# Antibody variants against an XRE family regulator

A glycine, the one residue without a side chain, sits in a short loop between two helices at the site this antibody is modelled to bind. The target is an XRE family transcriptional regulator from Morganellaceae, and the binder is an antibody Fv.

Target sequence: MQSSDRLRIEREKLGLTQIEIAKTCGVSYRTYCDYEAGKTEPKASFFAQLDEMGADVLFILTGQYSAKSNISVEEQKLIENYRAMSEESRLNMQAVGNVFAQSTSGKRIKNG

Starting Fv: VH: QVQLQESGPGLVKPSETLSLTCTVSGFSLKFKPSHWVRQAPGKGLEWLGVILSRGDTNYNTPFTSRLTISVDTSKNQFSLKLSSVTAADTAVYYCARTLLIGIDHWGQGTLVTVSS VL: EIVLTQSPDFQSVTPKEKVTITCRASQSVGNSLHWYQQKPDQSPKLLIKHTSQSLSGIPSRFSGSGSGTDFTLTINSLEAEDAATYYCQQDKSLSRTFGQGTKLEIK

Computed backbone of the complex, before any changes:
Amino acid sequence: MQSSDRLRIEREKLGLTQIEIAKTCGVSYRTYCDYEAGKTEPKASFFAQLDEMGADVLFILTGQYSAKSNISVEEQKLIENYRAMSEESRLNMQAVGNVFAQSTSGKRIKNG
Amino acid sequence: QVQLQESGPGLVKPSETLSLTCTVSGFSLKFKPSHWVRQAPGKGLEWLGVILSRGDTNYNTPFTSRLTISVDTSKNQFSLKLSSVTAADTAVYYCARTLLIGIDHWGQGTLVTVSS
Amino acid sequence: EIVLTQSPDFQSVTPKEKVTITCRASQSVGNSLHWYQQKPDQSPKLLIKHTSQSLSGIPSRFSGSGSGTDFTLTINSLEAEDAATYYCQQDKSLSRTFGQGTKLEIK
């Protein structure tokens, strides 16, 4: 799978048509279509705009998903709350989280 | 599963502004292209416009002077305002979204009648 | 503006028959043409995207073909539940347009 194919995949995940993403990113429709066809490669500024829009640019360029693409809305809220805590509260949350993770798994292999 | 629900007055007087809100609910709350489509009684579908993730709007040409589509991402809502309505604006109004391609998710539709 | 003209406007059909609905665009839309089904008193439902791509949950009897300006929706073995109005729609341009609709009724 080439980067041009991954560009198409990410555009479709955004729900945008080719002409819409071209307009939003400030390139002509023809220029964008050439990007998806693999005829030309976008400038770095184009990828910066895609990132701002929520496309996974790391995936487009490398084929590997970025960490932000793997985090749910629920998980993102937890991370934001955690980062807003004092250092002491973060340590307490870590301790509590560890306890809950151990107690939740009925499938956990016991030590021994 | 994504669900869309239109809300707003079912009766609007001529020359006034038709105002509708679409509430989006479901697993993903991320913004997606959000459309308004209408259907006059006994007639076909008429696309009105779309609002995109960066706030860009694209309106059907006859409506560019009267139509405003807006979004409130904190409430997962997007809205329609159509000014200076006439009886020709009587229709079922659908809110809809593009999650992947096309217009793949639709609300139930709400009838708006323009009458004195 | 890209005008989509469907044919026929109306067709009375017998179950198990093959039905063909056409959509002609006033200018090329490439493969950016989608088909919708609308049953009486219901919202439209996307059937076929990008000319010929089926969606999950759509019966295999529905298929699409064509390119550029001439497109076809085919129902290979019509069922009574397929009585509906069918619309084509393009998104090649920023302004979407729908065809005028094709109403199918069961004899």
């Amino acid at each position: 799978m080439q980067s041009s194919d991954r560009l198409r995949i990410e555009r479709e995940k955004l729900g945008l048509t080719q002409i819409e993403i071209a307009k939003t990113c400030g390139v002509s429709y023809r220029t964008y279509c050439d990007y998806e066809a693999g005829k030309t490669e976008p400038k770095a500024s184009f990828f910066a705009q895609l990132d701002e829009m929520g496309a996974d640019v790391l995936f487009i360029l490398t084929g590997q998903y970025s960490a932000k693409s793997n985090i749910s809305v629920e998980e993102q809220k937890l991370i934001e709350n955690y980062r807003a805590m004092s250092e002491e509260s973060r340590l307490n949350m870590q301790a509590v989280g560890n306890v809950f993770a151990q107690s939740t798994s009925g499938k956990r292999i016991k030590n021994g | 599963q994504v669900q869309l629900q239109e809300s707003g007055p079912g009766l609007v007087k001529p020359s006034e502004t038709l105002s509708l809100t679409c509430t989006v609910s479901g697993f993903s709350l991320k913004f997606k292209p959000s459309h308004w489509v209408r259907q006059a009684p006994g007639k076909g579908l008429e696309w009105l416009g779309v609002i995109l993730s960066r706030g860009d709007t694209n309106y059907n040409t006859p409506f560019t002077s009267r139509l405003t589509i807006s979004v409130d991402t904190s409430k997962n809502q997007f809205s329609l305002k159509l000014s200076s309505v006439t009886a020709a604006d009587t229709a079922v109004y659908y809110c809809a979204r593009t999650l992947l391609i096309g217009i793949d998710h639709w609300g139930q539709g709400t009838l708006v009648t323009v009458s004195s | 503006e890209i005008v989509l003209t469907q044919s026929p406007d109306f067709q009375s059909v017998t179950p198990k028959e093959k039905v063909t609905i056409t959509c002609r665009a006033s200018q090329s839309v490439g493969n950016s043409l989608h088909w919708y089904q609308q049953k009486p008193d219901q919202s439209p439902k996307l059937l076929i995207k990008h000319t010929s791509q089926s969606l999950s949950g759509i019966p295999s009897r529905f298929s699409g073909s064509g390119s550029g300006t001439d497109f076809t929706l085919t129902i290979n073995s019509l069922e009574a539940e397929d009585a509906a109005t069918y619309y084509c729609q393009q998104d090649k341009s920023l302004s979407r347009t729908f065809g005028q609709g094709t109403k199918l009724e069961i004899k």

Numbering runs sequentially along each chain and follows no antibody convention. All structures and binding outcomes here are computational estimates, and none has been measured. Each candidate is compared with the parent sequence, meaning the best design up to that point.

## Candidate 1

Q: What happens on changing heavy-chain proline 33 to threonine in CDR-H1?

A: Predicted affinity decreases sharply, and the parent sequence stays. Heavy-chain Pro33 rests against target Gly15, the loop glycine, whereas the threonine variant cannot be placed reliably. The proline ring may both fit against the exposed target backbone and hold its own loop in shape.

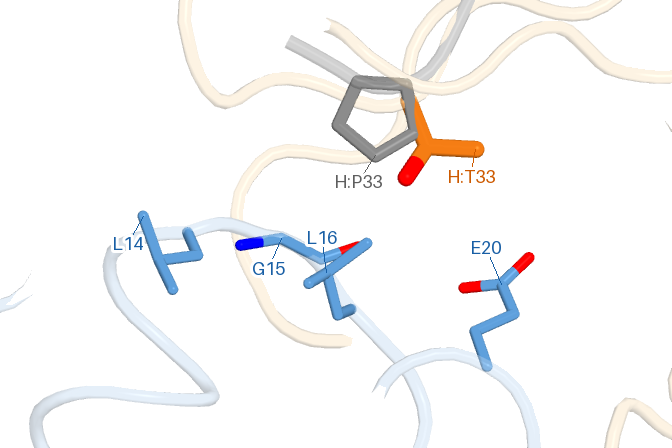
Heavy-chain proline 33 to threonine is overlaid on the parent pose, with the old side chain gray, the new one orange, and target Leu14, Gly15, Leu16 and Glu20 blue. Dashes in these pictures mark polar contacts in a single prediction; the text goes by what most predictions agree on, which may be fewer bonds.

## Candidate 2

Q: How does heavy-chain leucine 99 to glutamate, in CDR-H3, fare?

A: It scores far above the parent sequence and replaces it. Both side chains only graze target Glu12, Lys13 and Gly15, so the contacts do not explain the gain. Glutamate may suit a partly exposed position near a lysine better than a hydrophobic side chain does.

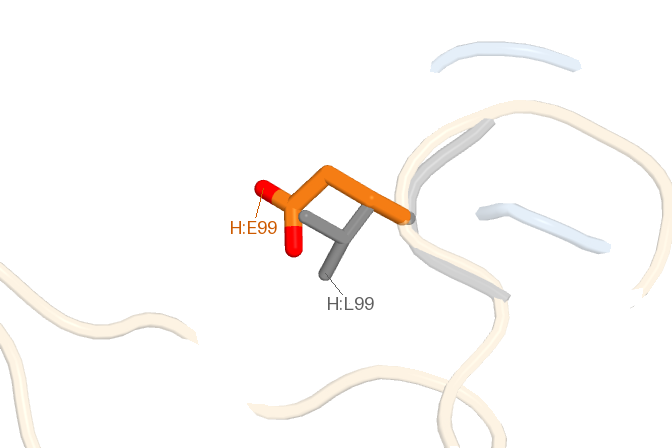
Heavy-chain leucine 99 to glutamate is shown with no target residue near enough to draw.

## Candidate 3

Q: What comes of pairing heavy-chain aspartate 56 to isoleucine in CDR-H2 with leucine 100 to phenylalanine in CDR-H3?

A: The pair is predicted to improve binding and is carried forward. Heavy-chain Asp56 only brushes target Thr24, while Ile56 lies against target Lys23. Heavy-chain Phe100 settles on target Lys13, which the leucine hardly reaches. Both may use the hydrocarbon stem of a lysine as a nonpolar surface.

Heavy-chain Arg54 also trades its packing on target Thr24 for hydrogen bonds to that residue's backbone and to target Gln49, against which it now rests. Light-chain Lys92 loses its packing against target Tyr29. Neither change can be credited alone.

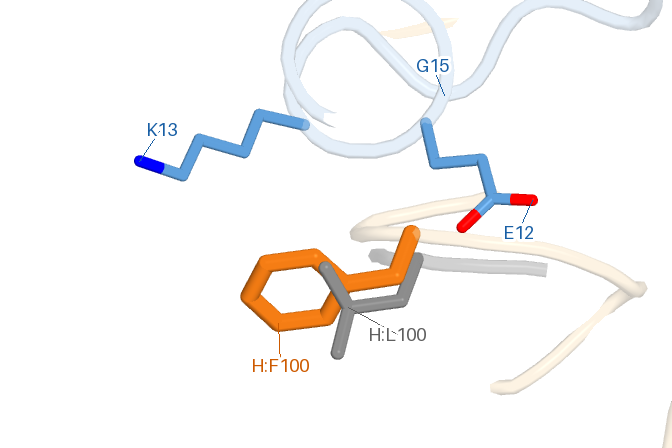
Heavy-chain leucine 100 to phenylalanine appears beside target Glu12, Lys13 and Gly15.

## Candidate 4

Q: What is the effect of heavy-chain arginine 54 to lysine in CDR-H2, together with light-chain aspartate 91 to tyrosine in CDR-L3?

A: This candidate ranks lower and is set aside. Heavy-chain Lys54 keeps the hydrogen bonds to target Gln49 and the Thr24 backbone but lacks arginine's salt bridge to target Glu52, perhaps because lysine has less reach. Light-chain Tyr91 meets target Thr17 as aspartate does. Heavy-chain Phe100 and Ile101 lose their packing on target Lys13 and Glu12, respectively. Either change could be responsible.

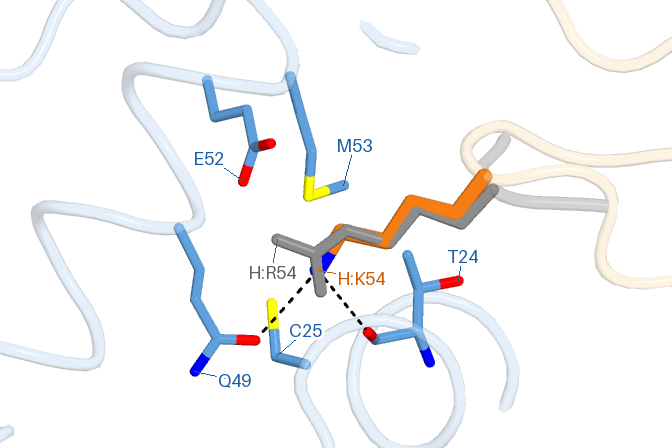
Heavy-chain arginine 54 to lysine is shown with target Thr24, Cys25, Gln49, Glu52 and Met53.

## Candidate 5

Q: What follows from light-chain arginine 96 to glycine in CDR-L3?

A: The change is predicted to impair binding severely and is not kept. Light-chain Arg96 forms a salt bridge with target Glu20, and with glycine no dependable binding arrangement emerges. Losing the charge pair is the likely cause, although glycine could also loosen the loop.

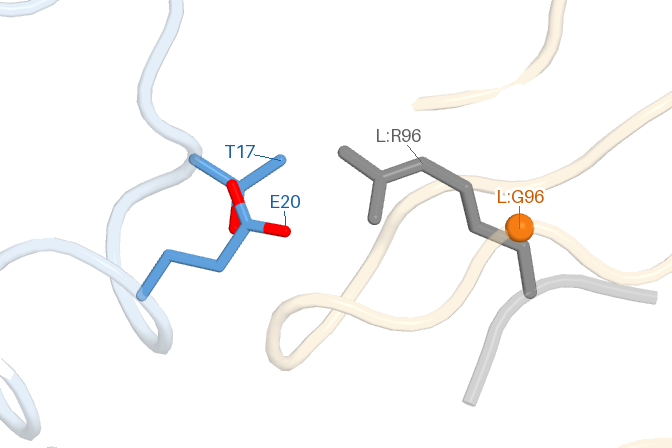
Light-chain arginine 96 to glycine is laid onto the parent pose near target Thr17 and Glu20.

## Candidate 6

Q: Where does light-chain leucine 94 to histidine, also in CDR-L3, rank?

A: It ranks far lower, so leucine stays. Light-chain Leu94 nestles among target Ile19, Glu20 and Lys23, while histidine keeps only Ile19. Heavy-chain Arg54 and Phe100 also stop packing against target Gln49 and Lys13. A flat, polar ring probably fits this stretch of helix less well than a branched aliphatic side chain.

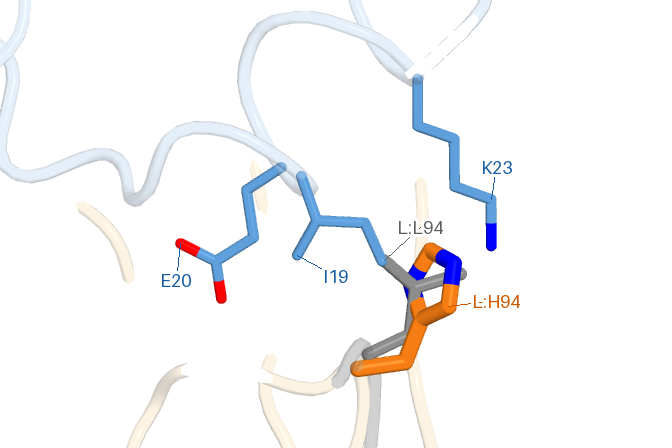
Light-chain leucine 94 to histidine is drawn with target Ile19, Glu20 and Lys23.

## Candidate 7

Q: How do heavy-chain arginine 54 to threonine and phenylalanine 100 to tyrosine perform together?

A: They score far below the parent sequence, which stands. The complex is too uncertain to assign new contacts. Threonine is short and neutral, so it is unlikely to replace arginine's links to target Thr24, Gln49 and Glu52. Tyrosine adds a hydroxyl to the ring that meets target Lys13 in the parent, and its share of the loss is unknown.

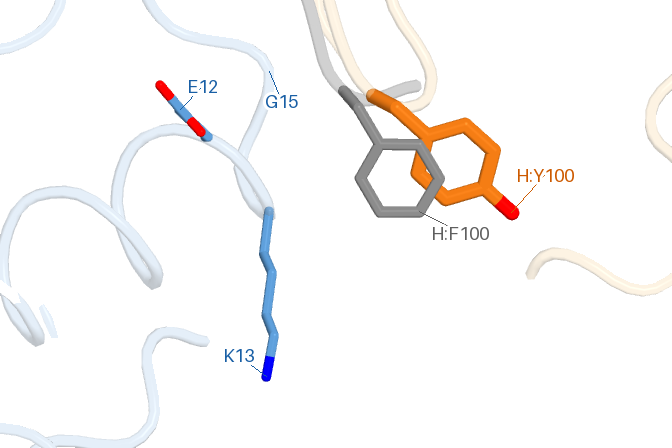
Heavy-chain phenylalanine 100 to tyrosine is superimposed on the parent pose beside target Glu12, Lys13 and Gly15.

## Candidate 8

Q: What about heavy-chain arginine 54 to aspartate with light-chain leucine 94 to threonine?

A: Predicted affinity decreases greatly, and neither change is retained. No trustworthy placement is found, so any explanation rests on the parent structure. Aspartate would bring a negative charge toward target Glu52, while threonine would offer less nonpolar surface to target Ile19, Glu20 and Lys23.

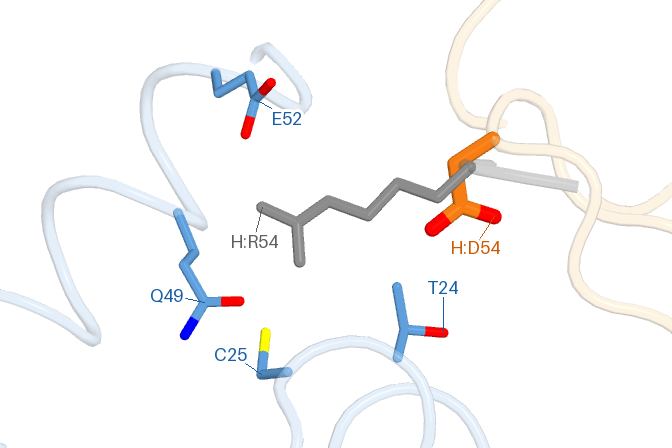
Heavy-chain arginine 54 to aspartate is overlaid on the parent pose with target Thr24, Cys25, Gln49 and Glu52.

## Candidate 9

Q: What does light-chain aspartate 91 to histidine do?

A: It is predicted to impair binding, and aspartate remains. Light-chain Asp91 sits against target Thr17, which histidine only skims. Heavy-chain Phe100 and Ile101 lose their packing on target Lys13 and Glu12, as they do in the candidate carrying tyrosine here. A ring at this position may disturb CDR-H3.

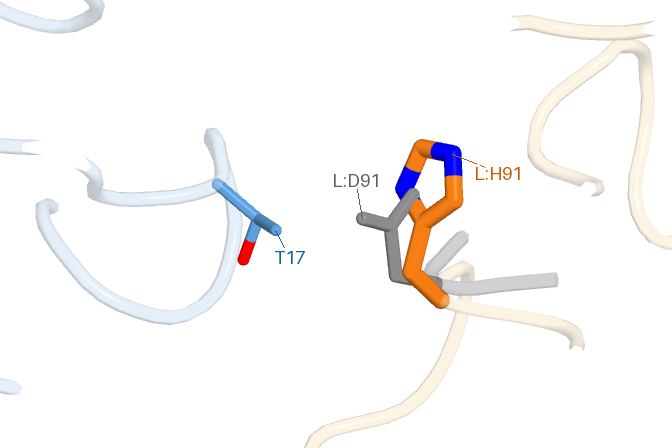
Light-chain aspartate 91 to histidine appears next to target Thr17.

## Candidate 10

Q: What results from heavy-chain serine 53 to glutamine in CDR-H2 plus isoleucine 101 to alanine in CDR-H3?

A: Predicted affinity increases, and this becomes the parent sequence. Heavy-chain Ser53 scarcely reaches target Thr24 and Met53. The longer glutamine hydrogen bonds to the backbone of target Leu14 and lies against target Leu16 and Met53, while heavy-chain Arg54 gains packing on target Thr24 and Met53. Heavy-chain Ala101 gives up isoleucine's contact with target Glu12. The new contacts suggest a role for glutamine, but the changes are not tested separately.

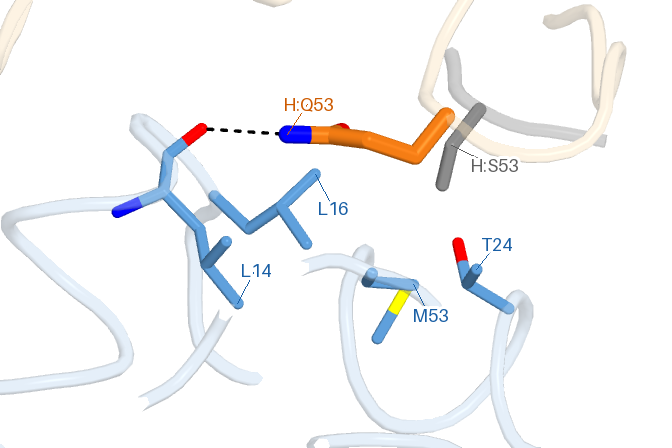
Heavy-chain serine 53 to glutamine is shown among target Leu14, Leu16, Thr24 and Met53.

## Candidate 11

Q: How does heavy-chain arginine 54 to threonine fare alongside glutamate 99 to tryptophan?

A: The combination scores below the parent sequence and is dropped. Heavy-chain Thr54 keeps only the packing on target Met53, losing the hydrogen bonds and salt bridge. Heavy-chain Gln53 no longer rests on target Leu16 and Met53, nor heavy-chain Lys32 on target Leu14. Despite its size, tryptophan touches the target as lightly as glutamate does. The visible losses centre on CDR-H2, though both changes may contribute.

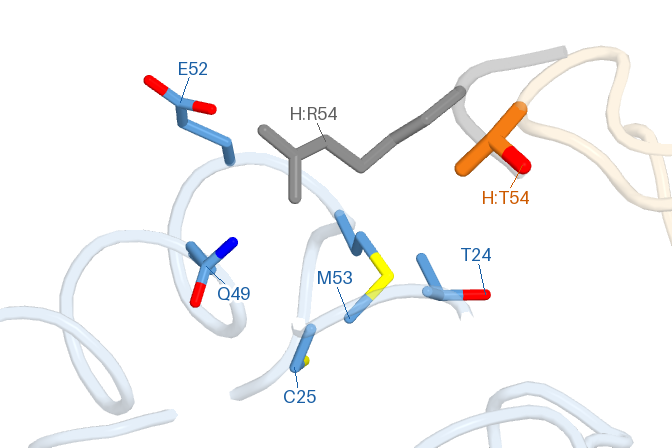
Heavy-chain arginine 54 to threonine is drawn with target Thr24, Cys25, Gln49, Glu52 and Met53.

## Candidate 12

Q: What happens with heavy-chain threonine 98 to alanine and phenylalanine 100 to glycine, both in CDR-H3?

A: The candidate ranks lower, leaving the parent sequence in place. Heavy-chain Ala98 only grazes target Gly15, against which threonine fits closely. Heavy-chain Gly100 exchanges packing on target Lys13 for a hydrogen bond between its own backbone and that of target Glu12.

Elsewhere, heavy-chain Phe31 gains contact with target Met53 and Gly54, and the heavy-chain Gln53 backbone bonds to target Thr24, while heavy-chain Lys32 loses its packing on target Leu14. A looser fit over the target loop, or a more flexible CDR-H3, may outweigh the gains.

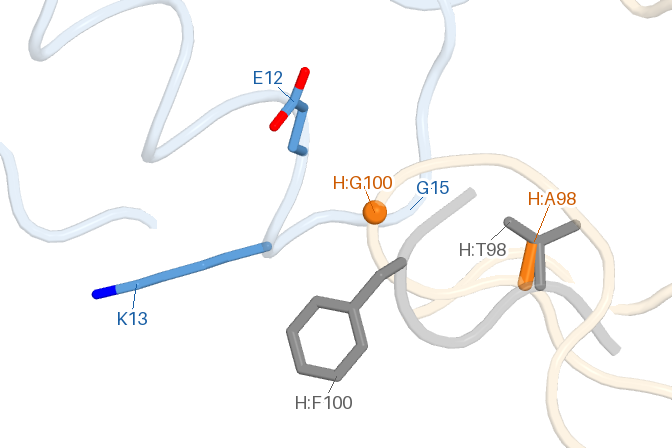
Heavy-chain phenylalanine 100 to glycine and threonine 98 to alanine appear with target Glu12, Lys13 and Gly15.

## Candidate 13

Q: What is the effect of heavy-chain phenylalanine 100 to threonine alone?

A: Predicted affinity is about the same, and the parent sequence is kept. Threonine gives up the packing on target Lys13 and merely brushes target Glu12 and Gly15. The aromatic ring therefore seems dispensable in this background.

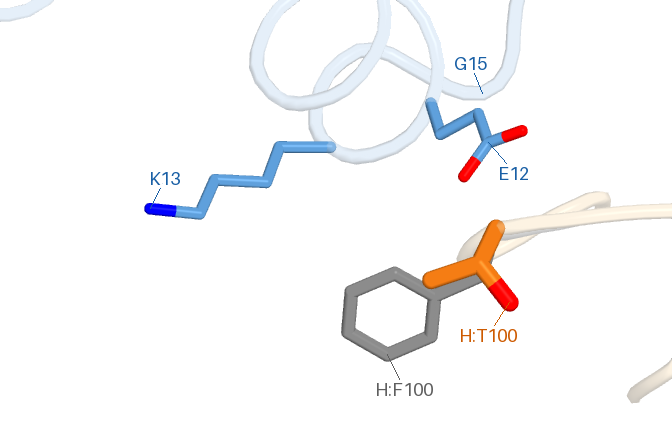
Heavy-chain phenylalanine 100 to threonine is shown beside target Glu12, Lys13 and Gly15.

## Candidate 14

Q: What comes of changing heavy-chain glutamine 53 to serine and glutamate 99 to leucine, their starting residues?

A: This pair ranks far lower and is not carried forward. Serine loses the hydrogen bond to the target Leu14 backbone and the packing on target Leu16 and Met53, while leucine stays in only glancing contact. Heavy-chain Lys32, Arg54 and Phe100 also lose packing on target Leu14, Thr24 and Lys13, respectively. The result agrees with candidates 2 and 10 without dividing the loss between the positions.

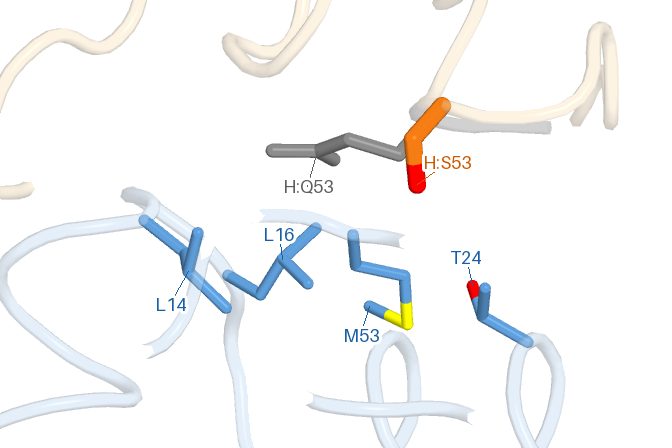
Heavy-chain glutamine 53 to serine is drawn with target Leu14, Leu16, Thr24 and Met53.

## Candidate 15

Q: How do light-chain threonine 51 to alanine and leucine 55 to methionine, in CDR-L2, compare with the parent sequence?

A: They score about level with it and are not adopted. Neither position holds a consistent contact with the target before or after, which probably explains the tolerance.

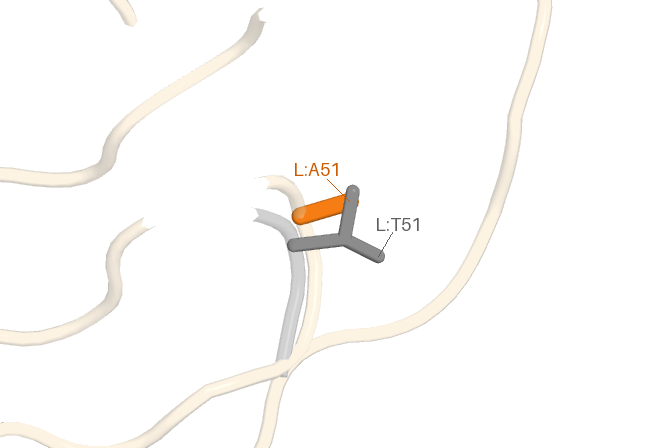
Light-chain threonine 51 to alanine appears with no target residue close enough to draw.

## Candidate 16

Q: What follows from heavy-chain isoleucine 56 to valine with light-chain lysine 92 to glutamine in CDR-L3?

A: Predicted binding is essentially unchanged, so the parent sequence stays. Heavy-chain Val56 preserves the packing on target Lys23 and also meets target Thr24. Light-chain Gln92 keeps lysine's hydrogen bond to target Tyr29 but not its packing, and heavy-chain Phe27 gains contact with target Val73. The replacements appear to do much the same jobs.

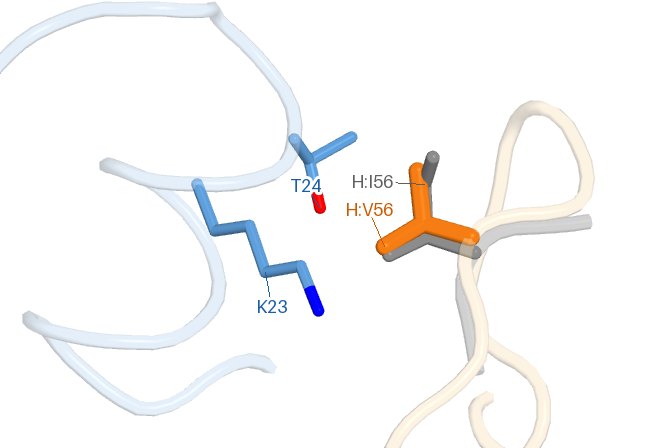
Heavy-chain isoleucine 56 to valine is shown with target Lys23 and Thr24.

## The highest-ranked design

Candidate 10 is the best overall, scoring far above the start with a confidently predicted interface. Its changes all lie in the heavy chain: serine 53 to glutamine, aspartate 56 to isoleucine, leucine 99 to glutamate, leucine 100 to phenylalanine and isoleucine 101 to alanine.

Final Fv: VH: QVQLQESGPGLVKPSETLSLTCTVSGFSLKFKPSHWVRQAPGKGLEWLGVILQRGITNYNTPFTSRLTISVDTSKNQFSLKLSSVTAADTAVYYCARTEFAGIDHWGQGTLVTVSS VL: EIVLTQSPDFQSVTPKEKVTITCRASQSVGNSLHWYQQKPDQSPKLLIKHTSQSLSGIPSRFSGSGSGTDFTLTINSLEAEDAATYYCQQDKSLSRTFGQGTKLEIK

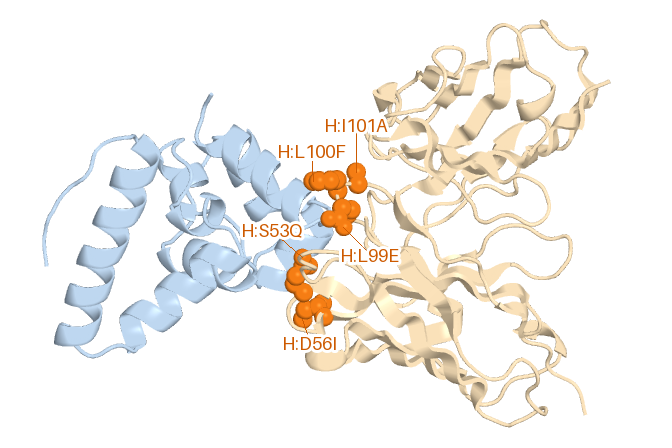
The whole final complex shows the target in pale blue and the binder in pale orange, with side chains that differ from the start as orange spheres.

## What this target wants from a binder

Along the target helix bearing Ile19, Glu20 and Lys23, the predictions favor light-chain Arg96 for its salt bridge and light-chain Leu94 for aliphatic packing. At the target loop, they favor heavy-chain Pro33 against Gly15 and the compact light-chain Asp91 against Thr17. Heavy-chain Glu99 is strongly preferred to leucine despite little direct contact. Single changes support each of these.

Paired changes give less direct support to heavy-chain Arg54, long and positive enough to reach target Gln49 and Glu52, and to heavy-chain Gln53, whose amide bonds to the target backbone. The same holds for heavy-chain Thr98 and a branched nonpolar residue at heavy-chain position 56. Heavy-chain position 100 accepts phenylalanine or threonine, and the tested CDR-L2 positions appear tolerant.

The predictions favor avoiding rings at light-chain position 91, histidine at light-chain position 94, and replacement of heavy-chain Pro33 or either salt-bridging arginine.